Side-chain replacements in a minibinder against a Croceivirga lipocalin

The starting design is a 77-residue minibinder of four helices, modelled against the strands and loops of a lipocalin family protein from Croceivirga. All effects described here come from computed structures and interface predictions, and none has been confirmed by experiment.

Target sequence: MKSIFKPLTFLCLLILFSCEKSTVEEEAIVADDAIIGLWNLVQIDDEDVTDLDCYNDSYIESDGENISFYILDLNEDGSCTEILVGTEALTIEEDFYYIGDEAMDFTITGNTLTWRVNATLTLLFKR

Starting binder sequence: MKRTREEVRREADERFKRRFKKHQPLFDKYFPDEDPSELIRKAKENGMFDVIVFIYLGGDDIELLDELLKRLRKRLQ

In silico complex, binder last:
Amino acid sequence: MKSIFKPLTFLCLLILFSCEKSTVEEEAIVADDAIIGLWNLVQIDDEDVTDLDCYNDSYIESDGENISFYILDLNEDGSCTEILVGTEALTIEEDFYYIGDEAMDFTITGNTLTWRVNATLTLLFKR
Amino acid sequence: MKRTREEVRREADERFKRRFKKHQPLFDKYFPDEDPSELIRKAKENGMFDVIVFIYLGGDDIELLDELLKRLRKRLQ
């Protein structure tokens, strides 16, 4: 009896499930000297900020003991206003930077700093 | 003891909501009847995440927040 069956379709579904579970988490680097520098904003929620005049020059600056958050805002005349949103002292406990008693989801890989501000906002910076 | 990034993000979300509610009267001055989630979405779409960062950091400079909200409203008009 002839039986032409396509078992490959079943195998493809299994591969898709395996790929979905195969997420690679990058190891966070948390050390006083890792955050030192001036970190320019590059992305908001995976979108490049290239077309966001003034805002694309926003930055974080840290000397390892403190961190300052600067946002450049566009004026009506086309100039930029630099706004210091805040300066906070940093400490390190275990795997996280802290501002006060609040753990910050900063991850540093090479020259890239990713800040997951909350569930709906992620900022990516480069130095 | 190992703390997870998911726990950190959940804590940050709860703090953000509480801090946002603390400043609700000032938000209502510039954005009456606006759903907070929709306002945050509009801010992000216009690159104006400074309000979000200010709230996240627990900022107390009410004059600064007032200026940031004024700038946001003008941008959204």

The binder's first helix lies along target Phe96, Ala103 and Asn118, forming salt bridges to target Glu102 and Asp105. Its third helix rests on a hydrophobic surface that includes target Phe69, Ile71, Val85 and Trp115, while the second and fourth offer basic side chains to target Asp45, Asp73 and Glu76. Each mutant is made from, and compared with, the best design so far, and all replacements are in the binder.

The first mutant combines K44M, N46W and F54I. Binder Lys44 forms a salt bridge with target Asp45 and a hydrogen bond to the Thr120 backbone, Asn46 grazes target Tyr55, and Phe54 meets target Val85. The mutant is expected to be a weaker binder. Met44 touches only target Ile44 and the other two positions gain nothing, so the lost polar bonds are a plausible cause.

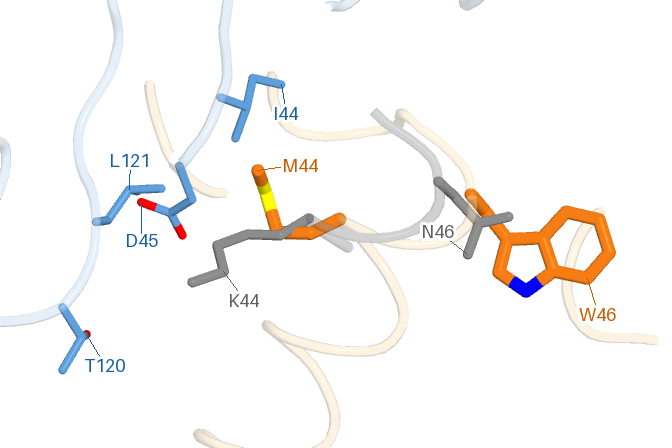
K44M and N46W near target Ile44, Asp45 and Thr120, with old side chains gray, new ones orange and target residues blue. Here and below, any dashes link polar atoms that lie close in one sampled model; a bond that most other predictions lack is treated as absent in the text.

R3E, D50Q and L68F alter binder residues lying against target Phe96, Ile71 and Ile83, respectively. Together they are predicted to destabilize the complex. Gln50 hydrogen-bonds to target Tyr55 and Phe68 reaches target Asp73, but Glu3 slips off Phe96 and the third helix loses contact with target Val85 and Leu123, which may outweigh those gains.

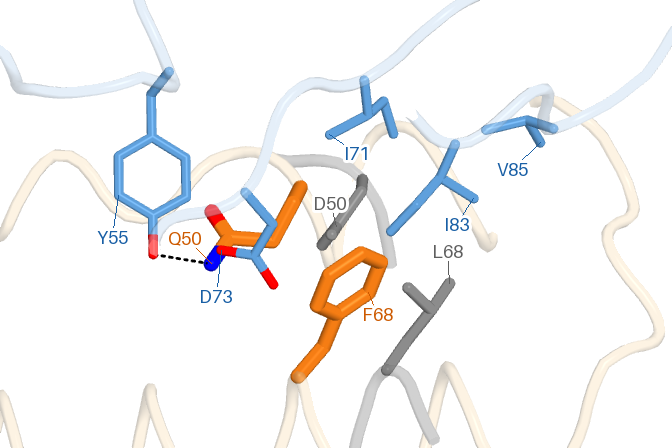
D50Q and L68F with target Tyr55, Ile71, Asp73 and Ile83.

In K2S, K44F and L64A, binder Lys2 scarcely reaches target Glu94, Lys44 pairs with target Asp45, and Leu64 leans on target Val85. This mutant comes out far behind in the prediction. Ser2 bonds to Glu94 and Phe44 finds target Ile44 and Leu123, but Ala64 has no lasting partner. Losing a salt bridge and a hydrophobic contact together probably contributes.

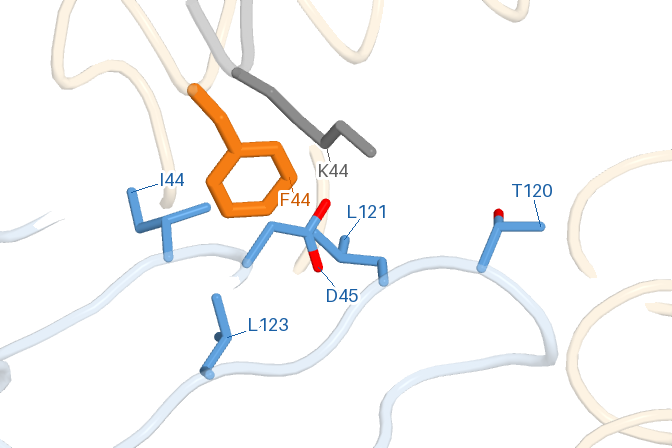
K44F with target Ile44, Asp45 and Leu123.

K44Y, Y56F and R75W replace the same lysine, a tyrosine touching target Met104, Trp115 and Val117, and an arginine bonded to target Tyr55, Asp73 and Leu74. The combination is expected to reduce affinity. Tyr44 hydrogen-bonds to target Asp45, but Phe56 retains only Val117 and Trp75 only Leu74. Neutral rings cannot form the two lost salt bridges, a likely cost on this acidic target.

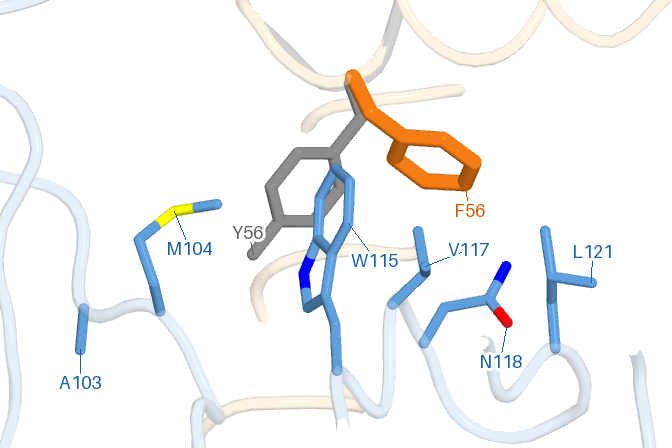
Y56F with target Met104, Trp115 and Val117.

Next come F16V, K44I and K74E, where binder Phe16 brushes target Asn118, and Lys44 and Lys74 pair with target Asp45 and Glu76. A weaker binder is predicted. Val16 remains marginal, Ile44 meets only the target's own Ile44, and Glu74 disengages. Again two salt bridges disappear, and the new glutamate may be repelled by Glu76.

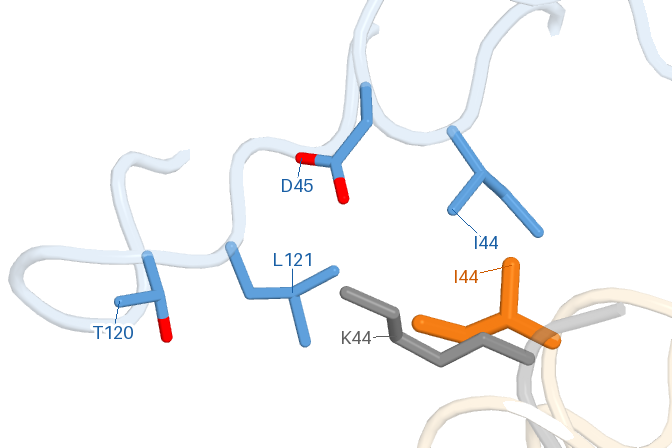
K44I with target Ile44, Asp45 and Thr120.

F49Y adds a hydroxyl to a binder ring seated among target Leu41, Ile44, Ile71 and Leu123. It is expected to enhance affinity and becomes the best design so far. Tyr49 keeps those neighbours and adds target Leu121, while binder Asp13 gains a salt bridge to target Arg116. The hydroxyl shows no hydrogen bond, so the benefit may lie in slightly different seating.

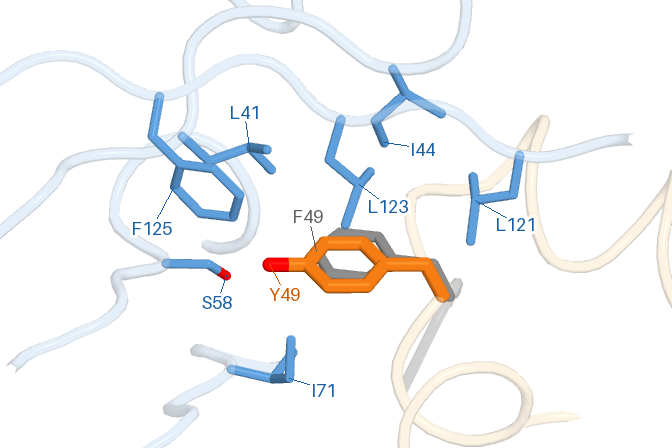
F49Y among target Leu41, Ile44, Ile71, Leu121 and Leu123.

Y49L, V53I and R71K change that tyrosine, a valine touching target Phe69, Val85 and Trp115, and an arginine bonded to target Asp73 and Asn75. The mutant falls behind in the prediction. Ile53 adds target Ile71, but Leu49 trades Leu41 and Ile71 for target Tyr55, and Lys71 keeps only the Asp73 salt bridge. Both substitutes may be too small to serve all the former partners.

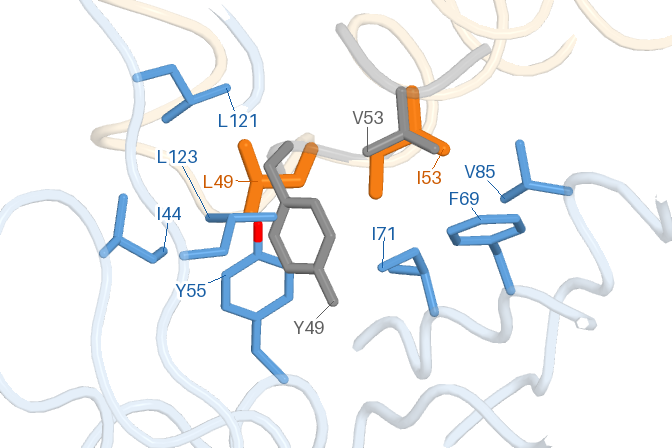
Y49L and V53I with target Ile44, Tyr55, Phe69 and Ile71.

In D50G, Y56S and K74R, binder Asp50 touches target Ile71 close to the like-charged Asp73, Tyr56 lies on target Met104, Trp115 and Val117, and Lys74 pairs with target Glu76. The set is predicted to stabilize the complex, and all three are carried forward. Gly50 and Ser56 make little contact, Arg74 stays beside Glu76, and binder Leu57 now reaches Trp115. Relief of charge repulsion or crowding could help, although Gln50 also removed the charge, in a mutant that fell behind.

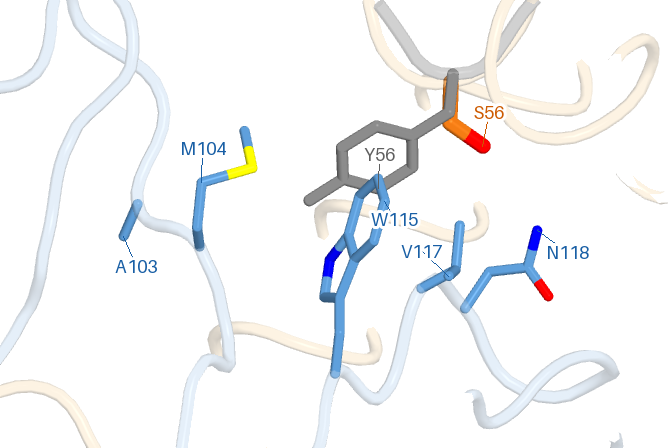
Y56S with target Met104, Trp115, Val117 and Asn118.

R3L, V53F and F54W act on binder Arg3, against target Phe96 and Ala103, and on Val53 and Phe54, which share target Val85. The result is expected to be a much weaker binder. Leu3 keeps only Phe96, Trp54 gains nothing, and Phe53 exchanges target Phe69 for Ile71 and Leu123. Binder Tyr49 also leaves target Leu41, suggesting that the larger rings crowd the third helix.

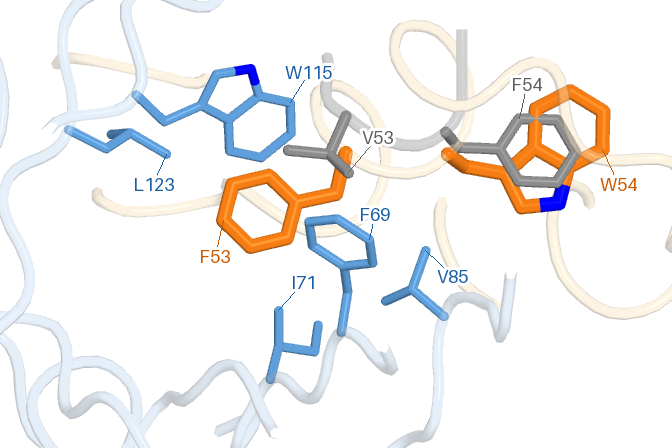
V53F and F54W with target Phe69, Ile71, Val85 and Leu123.

With V8A, D13G and I40K, binder Val8 spans target Phe96 and Ala103 to Asp105, Asp13 bonds to the target's Ala119 backbone, and Ile40 skims target Thr120. Predicted affinity drops. Lys40 hydrogen-bonds to Thr120, but Ala8 keeps only Phe96 and Gly13 loses its bond. The first helix probably holds less well, and glycine may also loosen its fold.

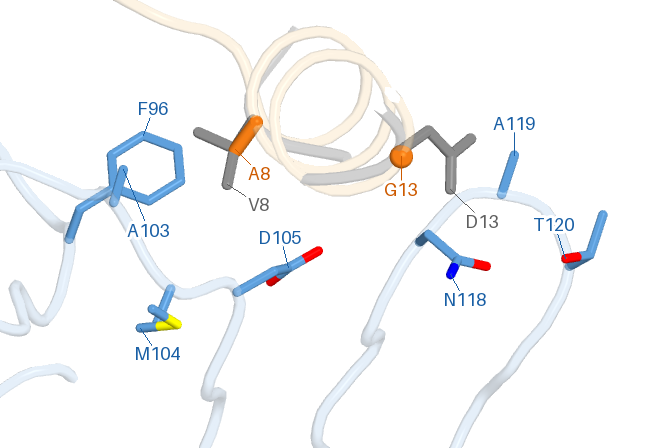
V8A and D13G with target Phe96, Ala103, Asp105 and Ala119.

F16L alone replaces a binder ring that only just reaches target Asn118. It is predicted to destabilize the complex. Leu16 is equally peripheral, and small gains and losses elsewhere offer no clear explanation.

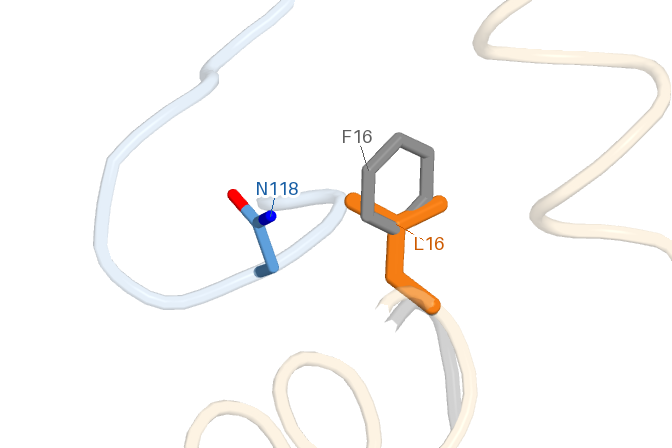
F16L beside target Asn118.

R5K, Y49F and V53I involve binder Arg5, paired with target Asp105, and the hydrophobic contacts of Tyr49 and Val53. Affinity is expected to stay about the same, and the replacements are not kept. Lys5 preserves the salt bridge, Phe49 loses only target Ser58, and Ile53 adds target Leu123. Similar chemistry seems tolerated, and the tyrosine hydroxyl is dispensable in this combination.

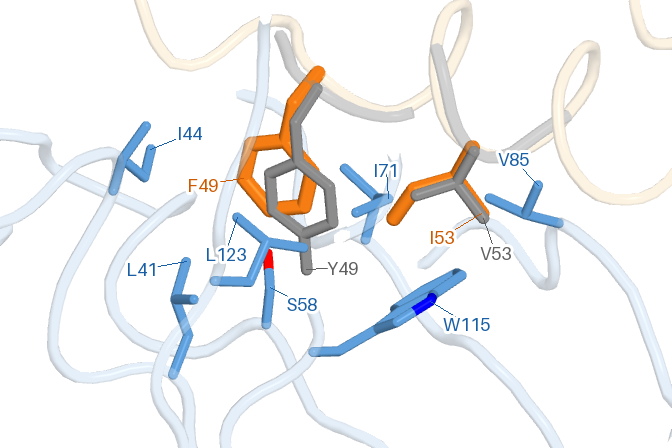
Y49F and V53I with target Leu41, Ser58, Trp115 and Leu123.

A12M, S56H and L57R enlarge binder Ala12 and Ser56, both near target Asn118, and put a charge at Leu57, which touches target Phe69 and Trp115. The mutant comes out behind in the prediction. The binder shifts, with Met12 meeting target Asp105, His56 target Val117 and Asn118, and Arg57 pairing with target Glu102. That salt bridge may not repay placing a charge among target Leu84, Ile99 and Trp115.

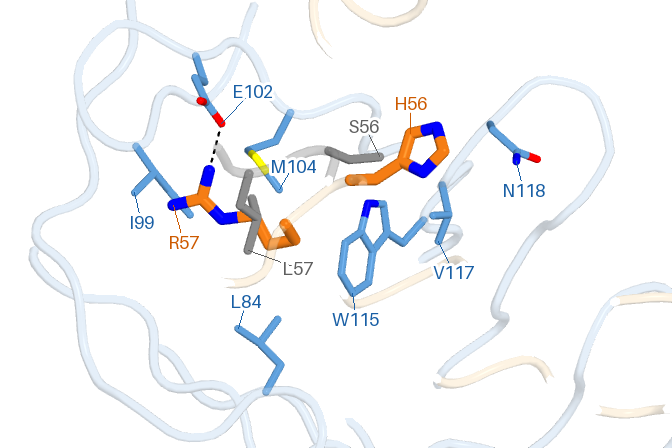
L57R and S56H with target Leu84, Glu102, Trp115 and Val117.

R3K, D13E and R19A affect binder contacts with target Phe96, Ala119 and Glu102, respectively. They are expected to reduce affinity. Glu13 retains the backbone bond, but Lys3 makes only glancing contacts and Ala19 none. With the Arg19 salt bridge gone, binder Glu11 lies near Glu102, possibly adding repulsion.

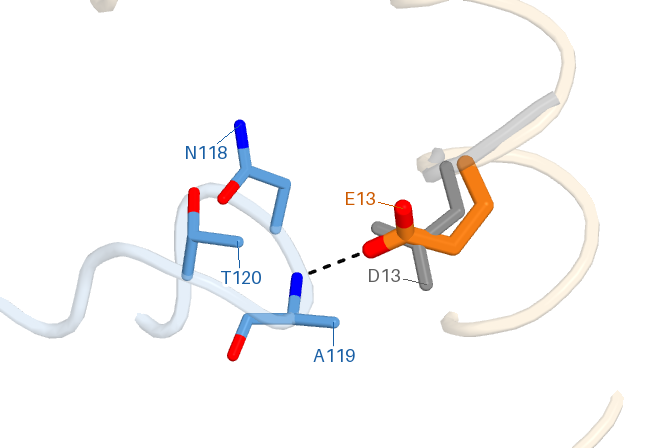
D13E with target Asn118, Ala119 and Thr120.

F16L returns with M48F and E67R. Binder Phe16 is at the fringe of target Asn118, Met48 touches target Tyr55 and Asp73, and Glu67 has no stable partner. This mutant is expected to be a stronger binder and becomes the best design so far. The binder settles differently: Leu16 now rests on target Asn118 and Thr120, and Tyr49 reaches target Glu47 and Leu52. Phe48 and Arg67 make no lasting contact, but since F16L alone fell behind, one or both probably help indirectly, perhaps through the new placement or a more positive charge.

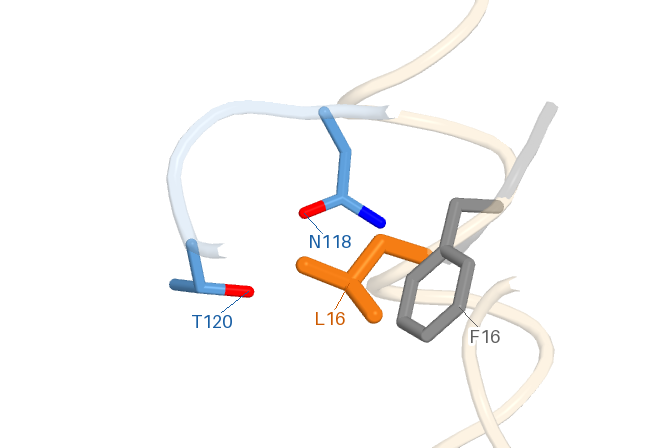
F16L with target Asn118 and Thr120.

In M1N, K2Y and V53M, binder Met1 grazes target Glu94, Lys2 now pairs with target Asp95, and Val53 sits among target Tyr55, Ile83 and Leu121. The prediction places this mutant far behind. Asn1 stays peripheral, Tyr2 loses the salt bridge, and Met53 exchanges Tyr55 and Ile83 for target Ile71. Binder Leu57 and Leu64 also lose contacts, so the longer side chain may unseat the hydrophobic face.

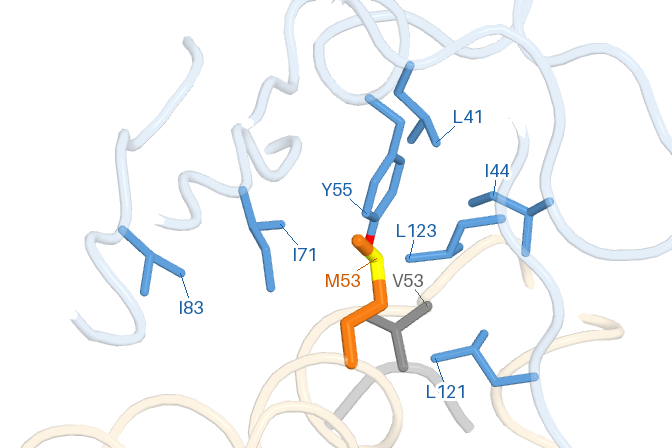
V53M with target Tyr55, Ile71, Ile83 and Leu121.

R5H, D13L and R71K replace binder residues forming salt bridges with target Asp105, Arg116 and Asp73, respectively. A large loss of affinity is predicted. The binder moves, His5 offers Asp105 only a hydrogen bond, Leu13 merely touches target Asn118, and Lys71 keeps its salt bridge but loses a bond to the target's Leu74 backbone. The weakened polar anchoring of the first helix is a likely contributor.

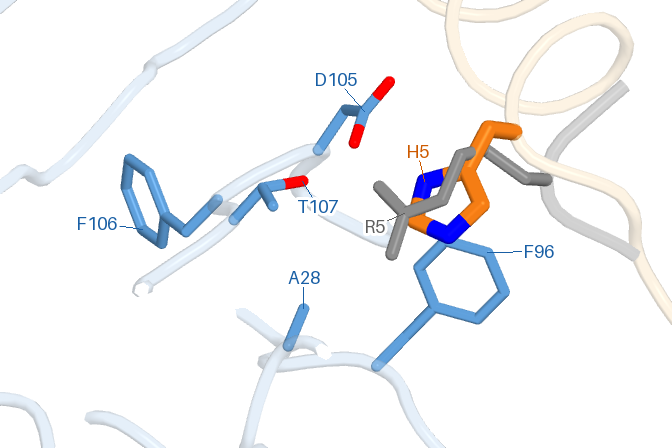
R5H with target Phe96, Asp105 and Thr107.

R3F replaces binder Arg3, which lies against target Phe96 and bonds through its backbone to target Glu94. The change is predicted to destabilize the complex. Phe3 loses that bond and only skirts target Phe96 and Tyr98, suggesting that a flexible, basic side chain suits this acid-flanked site better than a rigid ring.

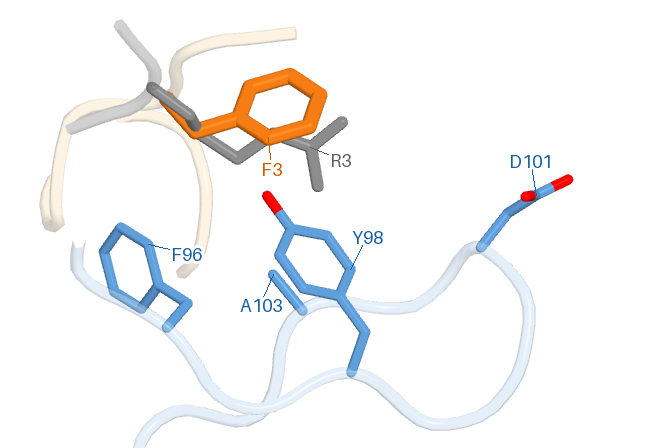
R3F with target Phe96, Tyr98 and Ala103.

The overall best design carries F16L, M48F, F49Y, D50G, Y56S, E67R and K74R. It has a confidently modelled interface and is expected to be a much stronger binder than the start.

Final binder sequence: MKRTREEVRREADERLKRRFKKHQPLFDKYFPDEDPSELIRKAKENGFYGVIVFISLGGDDIELLDRLLKRLRRRLQ

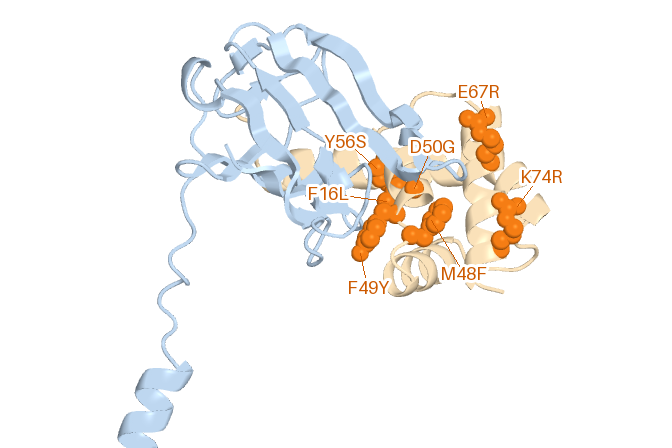
The final complex, with the target pale blue, the binder pale orange and side chains differing from the start as orange spheres.

The predictions favor a hydrophobic third helix surrounded by complementary charges, although most evidence comes from grouped replacements. The binder's centre suits an aromatic ring at 49 against target Ile44, valine or isoleucine at 53 near target Leu121, and leucine at 57 against target Trp115, with small residues accommodated at 50 and 56. On the first helix, Val8 covers target Phe96 and Ala103, Asp13 engages target Arg116 and Ala119, and Leu16 is favored only in the company of Phe48 and Arg67.

Around this centre, the predictions favor basic binder residues at 5, 44, 71 and 74, facing target Asp105, Asp45, Asp73 and Glu76, together with arginine at 3 beside target Phe96. They argue against exchanging these charges for neutral or acidic groups, putting phenylalanine or methionine at 53, introducing a charge at 57, or stripping the polar side chain from 13.